# Design review: a minibinder for a Halolamina output domain

The site on this halobacterial output domain-containing protein from Halolamina posed a mixed chemical problem. A partner had to satisfy the backbone hydrogen bonds of a strand edge and cover the hydrophobic side chains beside it, all among acidic residues that are costly to strip of water.

Target sequence: MDRDNQGVAERVVGAVATVSGVDPLVLPPLYDAIDPDALDALVEGMTDGEVVFTYAECEITVTAAGVIDVEGSGPATRSAETVPTSN

Starting 94-residue minibinder: QEYLVPLLEVDFRADGYSVQLELYETDDEPIVYFEIEDEETGEPLLSESIIISDDDIEDEIDFFLANLPDDVRRLIKLAIKLAKKIVKKIKEEQ

This is the structural model for those sequences.
Amino acid sequence: MDRDNQGVAERVVGAVATVSGVDPLVLPPLYDAIDPDALDALVEGMTDGEVVFTYAECEITVTAAGVIDVEGSGPATRSAETVPTSN
Amino acid sequence: QEYLVPLLEVDFRADGYSVQLELYETDDEPIVYFEIEDEETGEPLLSESIIISDDDIEDEIDFFLANLPDDVRRLIKLAIKLAKKIVKKIKEEQ
Repeated sequence: MDRDNQGVAERVVGAVATVSGVDPLVLPPLYDAIDPDALDALVEGMTDGEVVFTYAECEITVTAAGVIDVEGSGPATRSAETVPTSN
Repeated sequence: QEYLVPLLEVDFRADGYSVQLELYETDDEPIVYFEIEDEETGEPLLSESIIISDDDIEDEIDFFLANLPDDVRRLIKLAIKLAKKIVKKIKEEQ
């Protein structure tokens, strides 16, 4: 039990970095998108439900169980349109 | 696009209530819309829109939610706190 104070907010940053394939340090700070302490408190207090918000051009869903879903909605539309045939 | 895209959605069920809260950025002031229903029947019990940028939003919330259980009120207040911070961060970046 050496790192068990990692709330869902910190896990959101890690999840986005993983889905986006980038170093978390290049992502905008989570607090620019949402209050991380309030997010942790809300998710911890709800027994059923979810929170949906935008962070780093992704749509983030966090459930009461602490499950984090990341949908890339920003450049993904551009990528689908411009899939290069030359590559 | 003529419908608003929410900046924040919070949806939960507690103590026989179903609560949905949404933060919208509008052409004027950002608003929080919340809707509270009987969880079993879907009967609408309360719906309100509040200007989120007002510093007195907590007092308005206390007024609208006075008859709800404490845990439902607390979760709504946390969602409002999320909404307030999102609006402040967006305004600071603009």

Every structure and binding outcome described here was computed, not measured.

In the starting model, binder residues 9 to 13, on the first strand, paired with the target's backbone from Asp48 to Val52. The binder's second helix, from Leu75 to Lys89, lay along the target's mostly helical stretch from Tyr31 to Gly45. A script chose the substitutions, all in the binder, and each variant was built on and compared with the current lead, initially the starting design.

## Leu8Ile, Asp11Lys, Leu78Ile, Glu93Ser

Modeling suggested that, upon changing leucine 8 to isoleucine, aspartate 11 to lysine, leucine 78 to isoleucine and glutamate 93 to serine, the binder retained its affinity. Ile78 still covered the target's Ala41 and Leu42 and reached Ala38, which the binder's Lys81 released. Lys11 kept the backbone hydrogen bond to target Glu50 without adding a salt bridge, and Ser93 removed a like charge near target Asp32. The variant was not adopted.

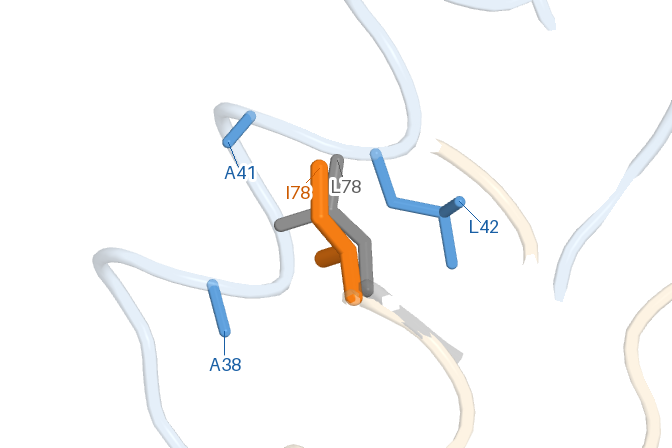
Leucine 78 to isoleucine beside target Ala38, Ala41 and Leu42, with the old side chain gray, the new one orange and target residues blue. Only one of the repeated predictions is pictured each time, with dashes for its possible hydrogen bonds; a bond that most other predictions lack is treated as absent in the text.

## Val10Leu, Arg13Lys, Arg74Asn

After changing valine 10 to leucine, arginine 13 to lysine and arginine 74 to asparagine, the binder was predicted to hold the target more loosely than the current lead did. Lys13 gained a backbone hydrogen bond to target Thr47 but lost the salt bridge to Asp48, perhaps for want of arginine's longer reach. Leu10 kept valine's partners, and position 74 stayed out of contact.

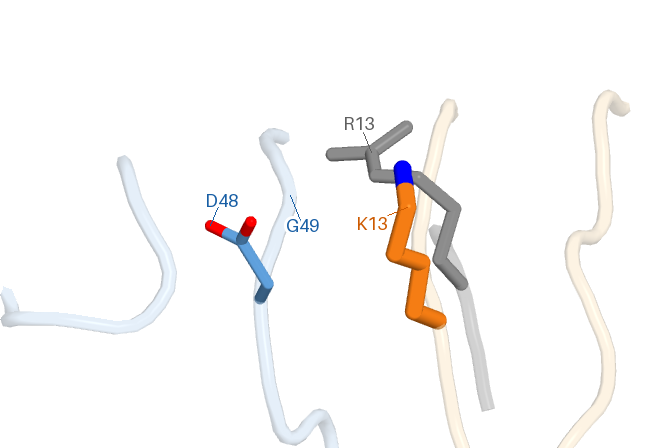
Arginine 13 to lysine beside target Asp48 and Gly49.

## Leu82Phe, Lys85Asn, Lys89Thr

Predicted affinity after changing leucine 82 to phenylalanine, lysine 85 to asparagine and lysine 89 to threonine stood about level with that of the current lead, which was kept. Phe82 reached the target's Leu42 and Phe53 as well as Ile34, Ala38 and Leu39, suggesting room for a nonpolar ring. Asn85 stayed against target Asp35, while Thr89 traded target Tyr31 for Ala33.

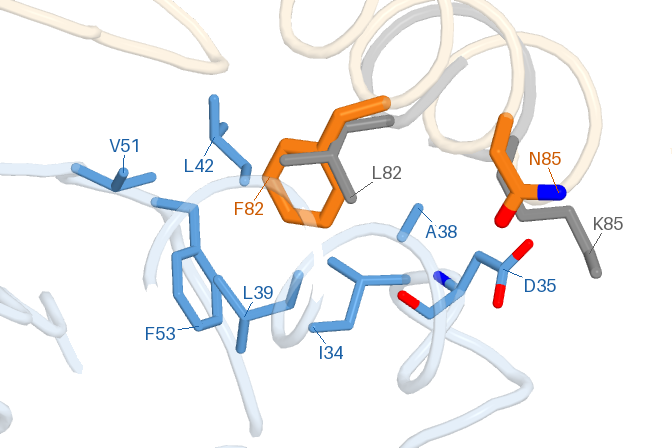
Leucine 82 to phenylalanine and lysine 85 to asparagine near target Ile34, Asp35, Leu42 and Phe53.

## Asp11Arg, Arg13Phe, Leu78Met, Leu82Arg

Modeling suggested that changing aspartate 11 to arginine, arginine 13 to phenylalanine, leucine 78 to methionine and leucine 82 to arginine cost a great deal of affinity. The binder could not be placed reliably, so its contacts were unknown. Plausible causes were a charge facing the target's hydrophobic patch and the removal of the salt-bridge partner of target Asp48.

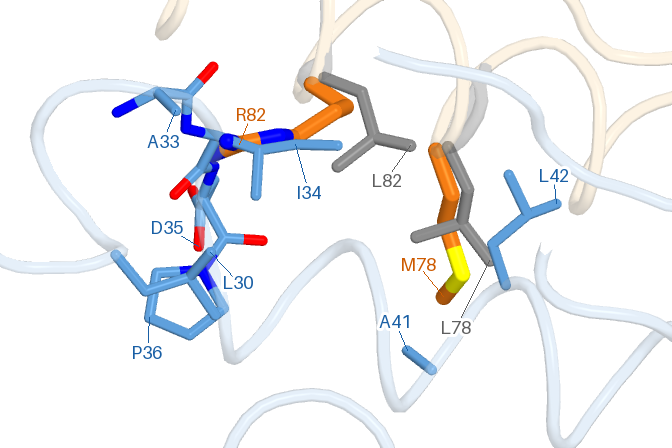
Leucine 82 to arginine and leucine 78 to methionine, laid onto the earlier design's pose, near target Ile34, Asp35, Ala41 and Leu42.

## Glu9Arg, Asp55Glu, Lys85His

After changing glutamate 9 to arginine, aspartate 55 to glutamate and lysine 85 to histidine, the binder was predicted to grip the target more tightly than the current lead did. Arg9 kept the backbone bond to target Val52, rested against that residue and formed a salt bridge with Glu50. Where lysine had met only target Asp35, His85 also lay against Tyr31 and Ile34 and hydrogen-bonded to the Tyr31 backbone. Either could explain the gain, whereas loop residue 55 made no lasting contact. This variant became the current lead.

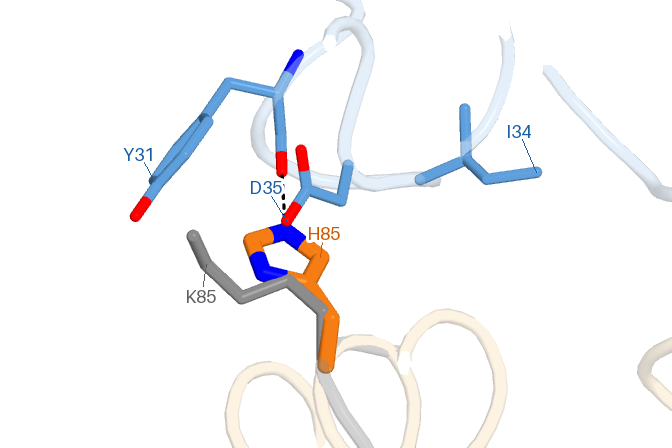
Lysine 85 to histidine beside target Tyr31, Ile34 and Asp35.

## Asp56Thr, Leu75Asn, Ala79Ser

Computed affinity after changing aspartate 56 to threonine, leucine 75 to asparagine and alanine 79 to serine roughly matched that of the current lead, which stayed. Asn75 gave up the target's Gly45 and Met46 but kept Leu42, suggesting that this end of the helix tolerated polarity. Ser79, like alanine, only grazed target Leu42, and loop residue 56 stayed clear.

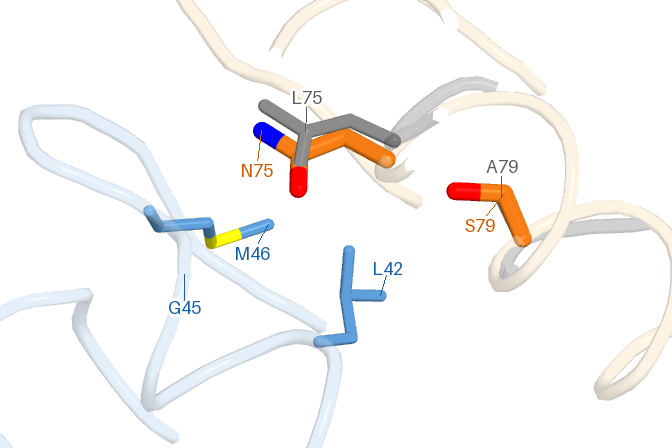
Leucine 75 to asparagine and alanine 79 to serine near target Leu42, Gly45 and Met46.

## Asp11Phe, Leu75Asn, Ala83Val

Modeling suggested that, upon changing aspartate 11 to phenylalanine, leucine 75 to asparagine and alanine 83 to valine, the binder kept about the same affinity. Phe11 preserved the backbone bond to target Glu50 while removing a negative charge beside it. Asn75 again touched only target Leu42, and Val83 found no partner. Charge relief and lost packing may have offset each other, or both may have mattered little. Nothing was carried forward.

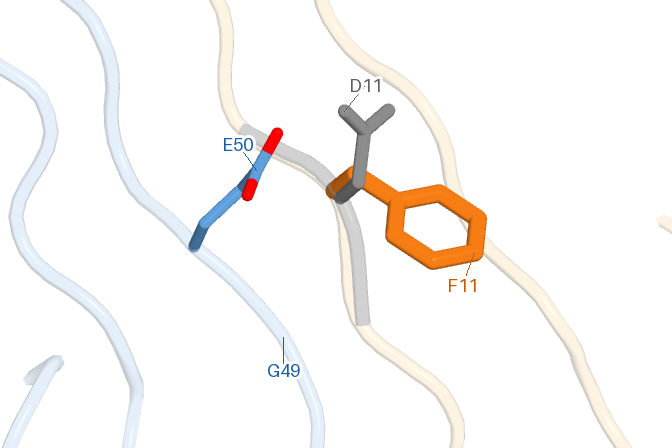
Aspartate 11 to phenylalanine beside target Gly49 and Glu50.

## Arg9Met, Arg13His, Ala79Val, Lys89Tyr

After changing arginine 9 to methionine, arginine 13 to histidine, alanine 79 to valine and lysine 89 to tyrosine, the binder's predicted hold was looser than the current lead's. Strand pairing survived, but the salt bridges to target Glu50, Asp48 and Asp32 vanished. New packing by Val79 on target Leu42 and Tyr89 on target Tyr31 apparently could not compensate.

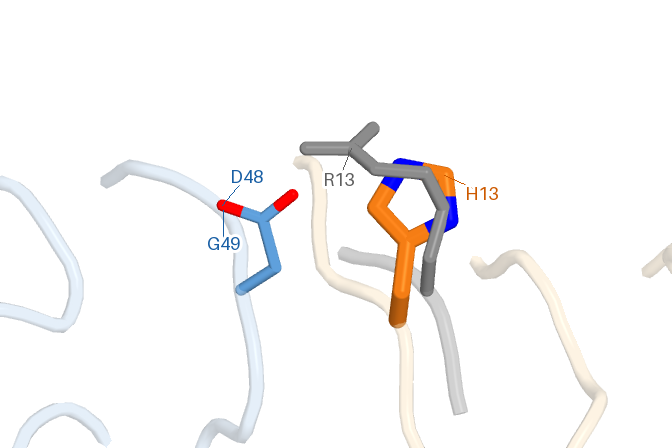
Arginine 13 to histidine beside target Asp48 and Gly49.

## Leu7Phe, Arg9Lys, Leu78Met, Leu82Asn

Predicted affinity after changing leucine 7 to phenylalanine, arginine 9 to lysine, leucine 78 to methionine and leucine 82 to asparagine stood below that of the current lead. Asn82 hydrogen-bonded to the backbone of target Ala38 but lost Leu39, probably a poor trade on a nonpolar surface. Lys9, though still positive, did not bridge to target Glu50. Phe7 remained peripheral, and Met78 kept leucine's partners.

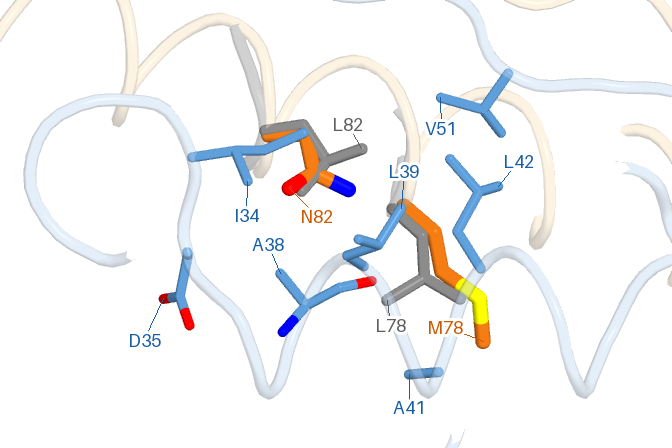
Leucine 82 to asparagine and leucine 78 to methionine near target Ile34, Ala38, Leu39 and Leu42.

## Val10Leu, Leu78Asp, Lys81Leu, Leu82Glu

Modeling suggested that, upon changing valine 10 to leucine, leucine 78 to aspartate, lysine 81 to leucine and leucine 82 to glutamate, the binder lost much of its affinity. Asp78 scarcely reached target Ala41 and Leu42, Leu81 left target Ala38, and Glu82 lost target Leu39 while bringing its charge close to Asp35. Leu10 kept the old contacts. Carboxylates on this helix face likely paid for both desolvation and repulsion.

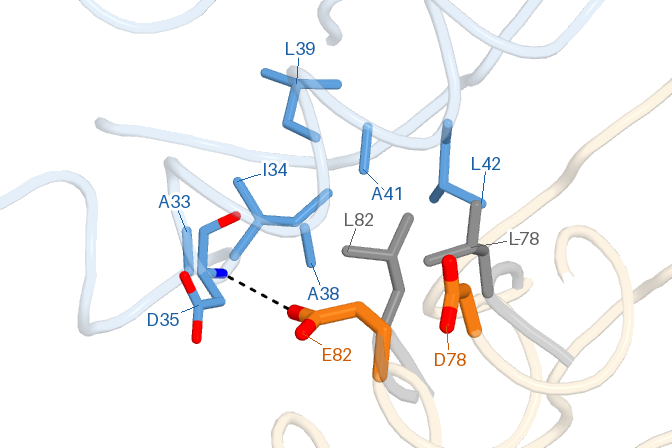
Leucine 82 to glutamate and leucine 78 to aspartate near target Asp35, Ala38, Ala41 and Leu42.

## Arg74Gln, Leu78Ala, Leu82Thr, Lys89Ala

After changing arginine 74 to glutamine, leucine 78 to alanine, leucine 82 to threonine and lysine 89 to alanine, the binder was expected to hold on more loosely than the current lead. Ala78 only brushed target Leu42, Thr82 fell short of target Leu39, and Ala89 could not pair with target Asp32. Position 74 remained uninvolved. The shorter side chains probably left too much of the site uncovered.

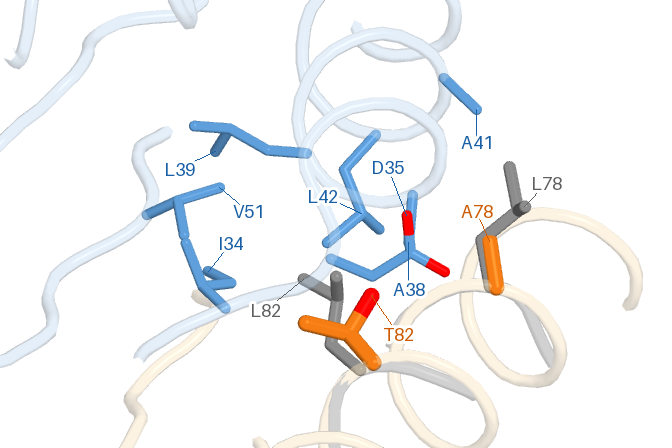
Leucine 82 to threonine and leucine 78 to alanine near target Ile34, Leu39, Ala41 and Leu42.

## Pro6Arg, Asp11Phe, Leu45Val, Ser47Arg

Predicted affinity after changing proline 6 to arginine, aspartate 11 to phenylalanine, leucine 45 to valine and serine 47 to arginine stood above that of the current lead. Phe11 removed the like charge beside target Glu50, and Arg6 came within grazing distance of target Val52 and Glu59. Val45 and Arg47, on the binder's fourth strand, made no lasting contact.

The contacts did not fully explain the gain, since Phe11 had also appeared in a variant that brought none. A less negative binder may simply have suited this acidic target. All four substitutions passed into the new current lead.

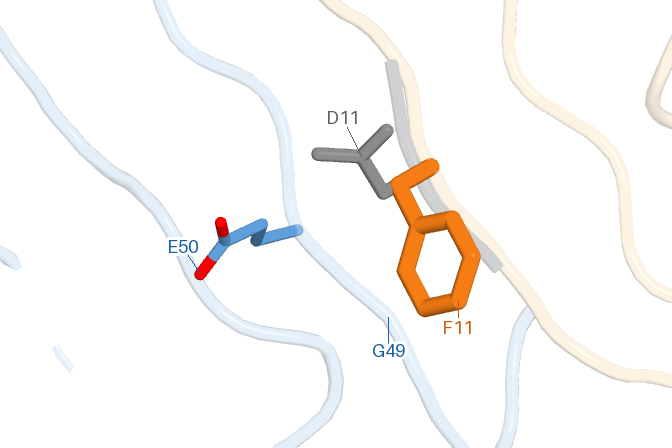
Aspartate 11 to phenylalanine next to target Gly49 and Glu50.

## Arg9Phe, Phe11Gln, Leu82Tyr, Ile86Leu

Modeling suggested that changing arginine 9 to phenylalanine, phenylalanine 11 to glutamine, leucine 82 to tyrosine and isoleucine 86 to leucine sharply reduced affinity. Tyr82 left target Leu39 and hydrogen-bonded to the backbone from Ala33 to Asp35. The binder's Val10, Lys81 and His85 also lost packing, hinting at a disturbed fit. Phe9 forfeited the salt bridge to target Glu50, while Gln11 kept the strand pairing and Leu86 stayed marginal.

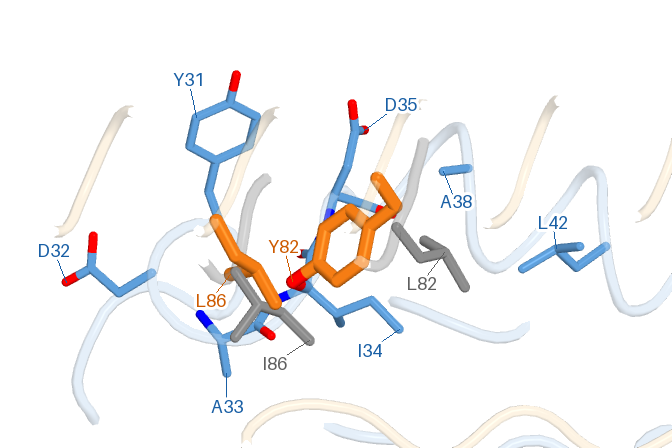
Leucine 82 to tyrosine and isoleucine 86 to leucine near target Ala33, Ile34, Asp35 and Ala38.

## Glu35Tyr, Pro44Ile, Ser49Leu

After changing glutamate 35 to tyrosine, proline 44 to isoleucine and serine 49 to leucine, the binder was predicted to hold on about as tightly as the current lead. These positions, in the binder's third strand, a loop and the fourth strand, had no persistent target contact before or after. The substitutions were not kept.

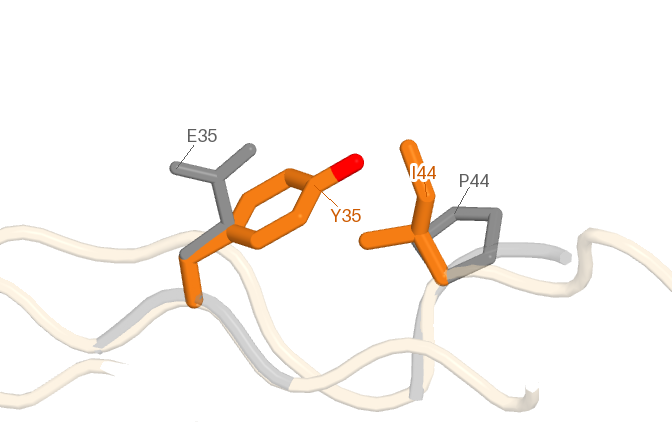
Glutamate 35 to tyrosine and proline 44 to isoleucine, with no target residue near enough to draw.

## Arg6Trp, Arg13Tyr, Arg74Thr, Leu82His

Computed affinity after changing arginine 6 to tryptophan, arginine 13 to tyrosine, arginine 74 to threonine and leucine 82 to histidine fell far below that of the current lead. Trp6 gained packing against target Val52, Phe53 and Glu59, but the salt bridges from position 13 to target Asp48 and from Arg9 to target Glu50 disappeared. His82 kept leucine's neighbors, though its polar ring may have suited them less. Thr74 made no contact.

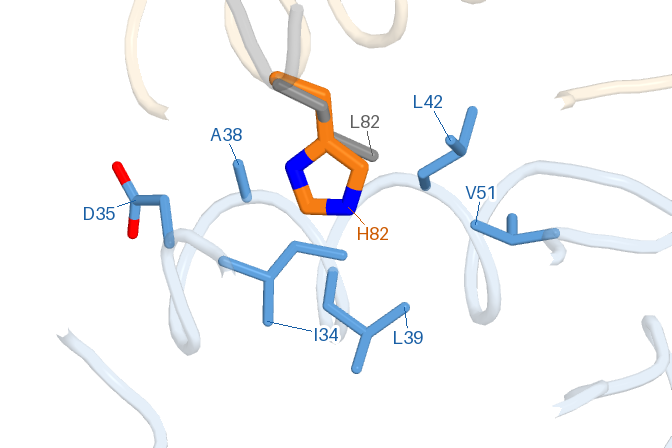
Leucine 82 to histidine beside target Ile34, Ala38 and Leu39.

## Leu7Tyr, Leu8Phe, Arg9Lys, Leu82Tyr

Modeling suggested that, upon changing leucine 7 to tyrosine, leucine 8 to phenylalanine, arginine 9 to lysine and leucine 82 to tyrosine, the binder suffered a large loss of affinity. Tyr82 again lost target Leu39, Lys9 again missed target Glu50, and the binder's Val10, Arg13 and Lys81 shed packing contacts. Tyr7 stayed peripheral, and Phe8 settled against target Phe53, apparently too little to compensate.

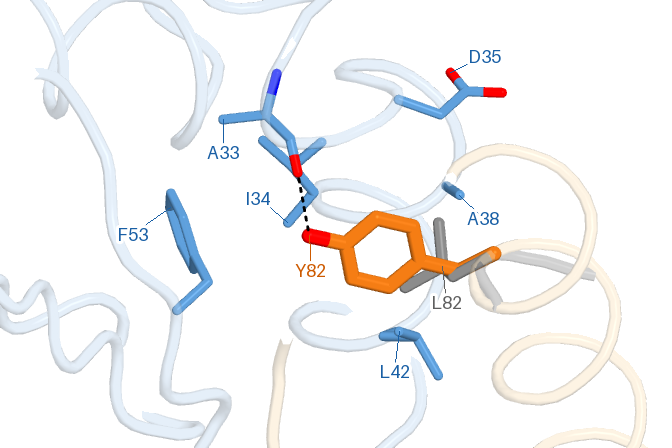
Leucine 82 to tyrosine, with the old binder laid onto the new pose, near target Ile34, Ala38 and Phe53.

## Arg6Ile, His85Leu, Lys89Glu

After changing arginine 6 to isoleucine, histidine 85 to leucine and lysine 89 to glutamate, the binder was predicted to hold on far more loosely than the current lead. Leu85 touched only target Asp35, with no side-chain group able to hydrogen-bond to Tyr31. Glu89 put an acid where lysine had paired with target Asp32, and Ile6 was out of contact. With the central leucines unchanged, the result suggested that polar contacts and overall charge mattered too.

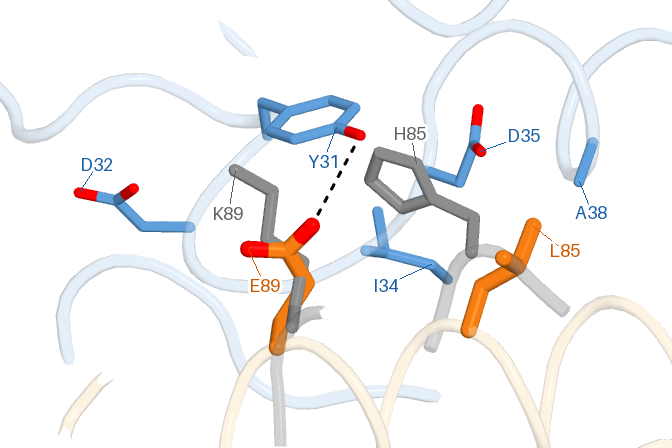
Histidine 85 to leucine and lysine 89 to glutamate near target Tyr31, Asp32, Ile34 and Asp35.

## Arg13Lys, Lys81Phe, Leu82Tyr

Predicted affinity after changing arginine 13 to lysine, lysine 81 to phenylalanine and leucine 82 to tyrosine stood far below that of the current lead. Lys13 kept only its backbone bond to target Asp48, Phe81 stayed on target Ala38, and Tyr82 traded target Ile34 for Leu42. Since phenylalanine had been tolerated at 82 in an earlier background, tyrosine's hydroxyl was a plausible liability.

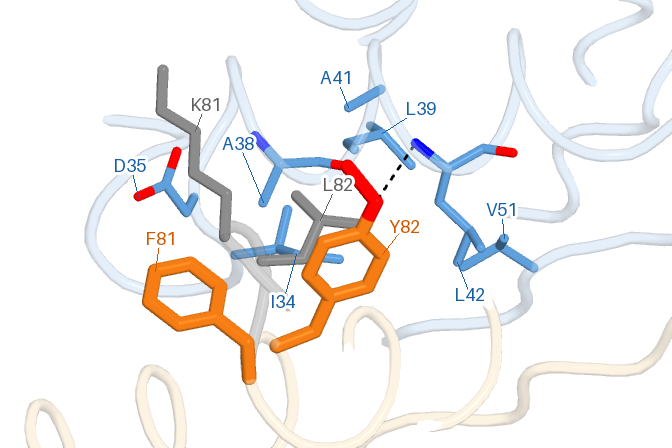
Leucine 82 to tyrosine and lysine 81 to phenylalanine near target Ile34, Ala38, Leu39 and Leu42.

## Arg9Met, Arg13Tyr, Ile86Arg, Lys89Pro

Modeling suggested that, upon changing arginine 9 to methionine, arginine 13 to tyrosine, isoleucine 86 to arginine and lysine 89 to proline, the binder lost affinity. The salt bridges to target Glu50, Asp48 and Asp32 were gone, and proline may have unsettled the helix. Arg86 added hydrogen bonds to the backbone of target Ala33 and Thr54, seemingly not enough to make up the difference.

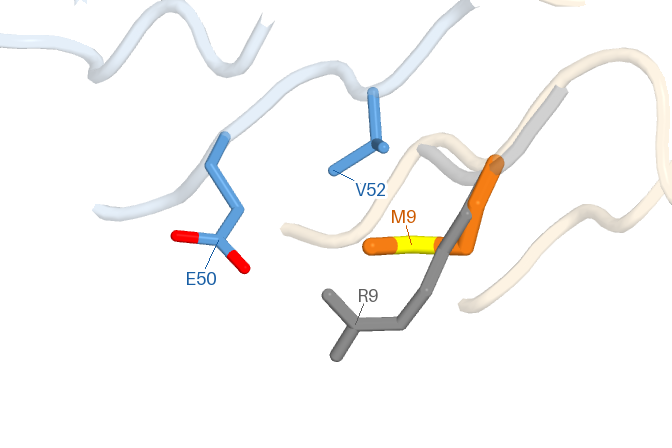
Arginine 9 to methionine beside target Glu50 and Val52.

## The resulting design and what the target favored

The best design combined glutamate 9 to arginine, aspartate 55 to glutamate and lysine 85 to histidine with proline 6 to arginine, aspartate 11 to phenylalanine, leucine 45 to valine and serine 47 to arginine. It was predicted to bind far better than the start, through a confidently modeled interface.

Final sequence: QEYLVRLLRVFFRADGYSVQLELYETDDEPIVYFEIEDEETGEPVLRESIIISDEDIEDEIDFFLANLPDDVRRLIKLAIKLAKHIVKKIKEEQ

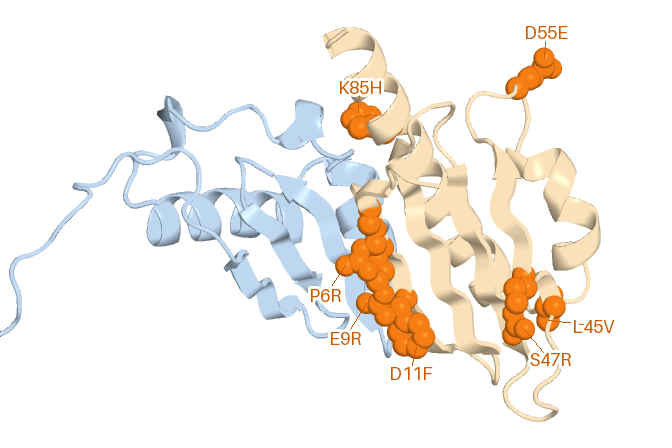
The whole final complex, with the target pale blue, the binder pale orange and side chains that differ from the start as orange spheres.

Because substitutions always came in groups, preferences at single positions remained inferences. On the binder's strand, the predictions favored backbone pairing through residues 9, 11 and 13, with arginines at 9 and 13 bridging to target Glu50 and Asp48. Lysine reproduced neither bridge. Between them, Val10 and Phe12 covered target Leu42, Val51 and Met46, and an uncharged residue at 11 avoided a like charge beside target Glu50.

On the binder's helix, they favored substantial nonpolar side chains at 78 and 82, histidine at 85 against target Tyr31, and lysine at 89 opposite target Asp32, although asparagine and threonine had been tolerated in place of the starting lysines at 85 and 89. Position 75 was also forgiving. The predictions went against variants with charged or polar residues at 82, tyrosine included, with alanine or aspartate at 78, or with an acid at 89, and against every variant that gave up Arg9 or Arg13.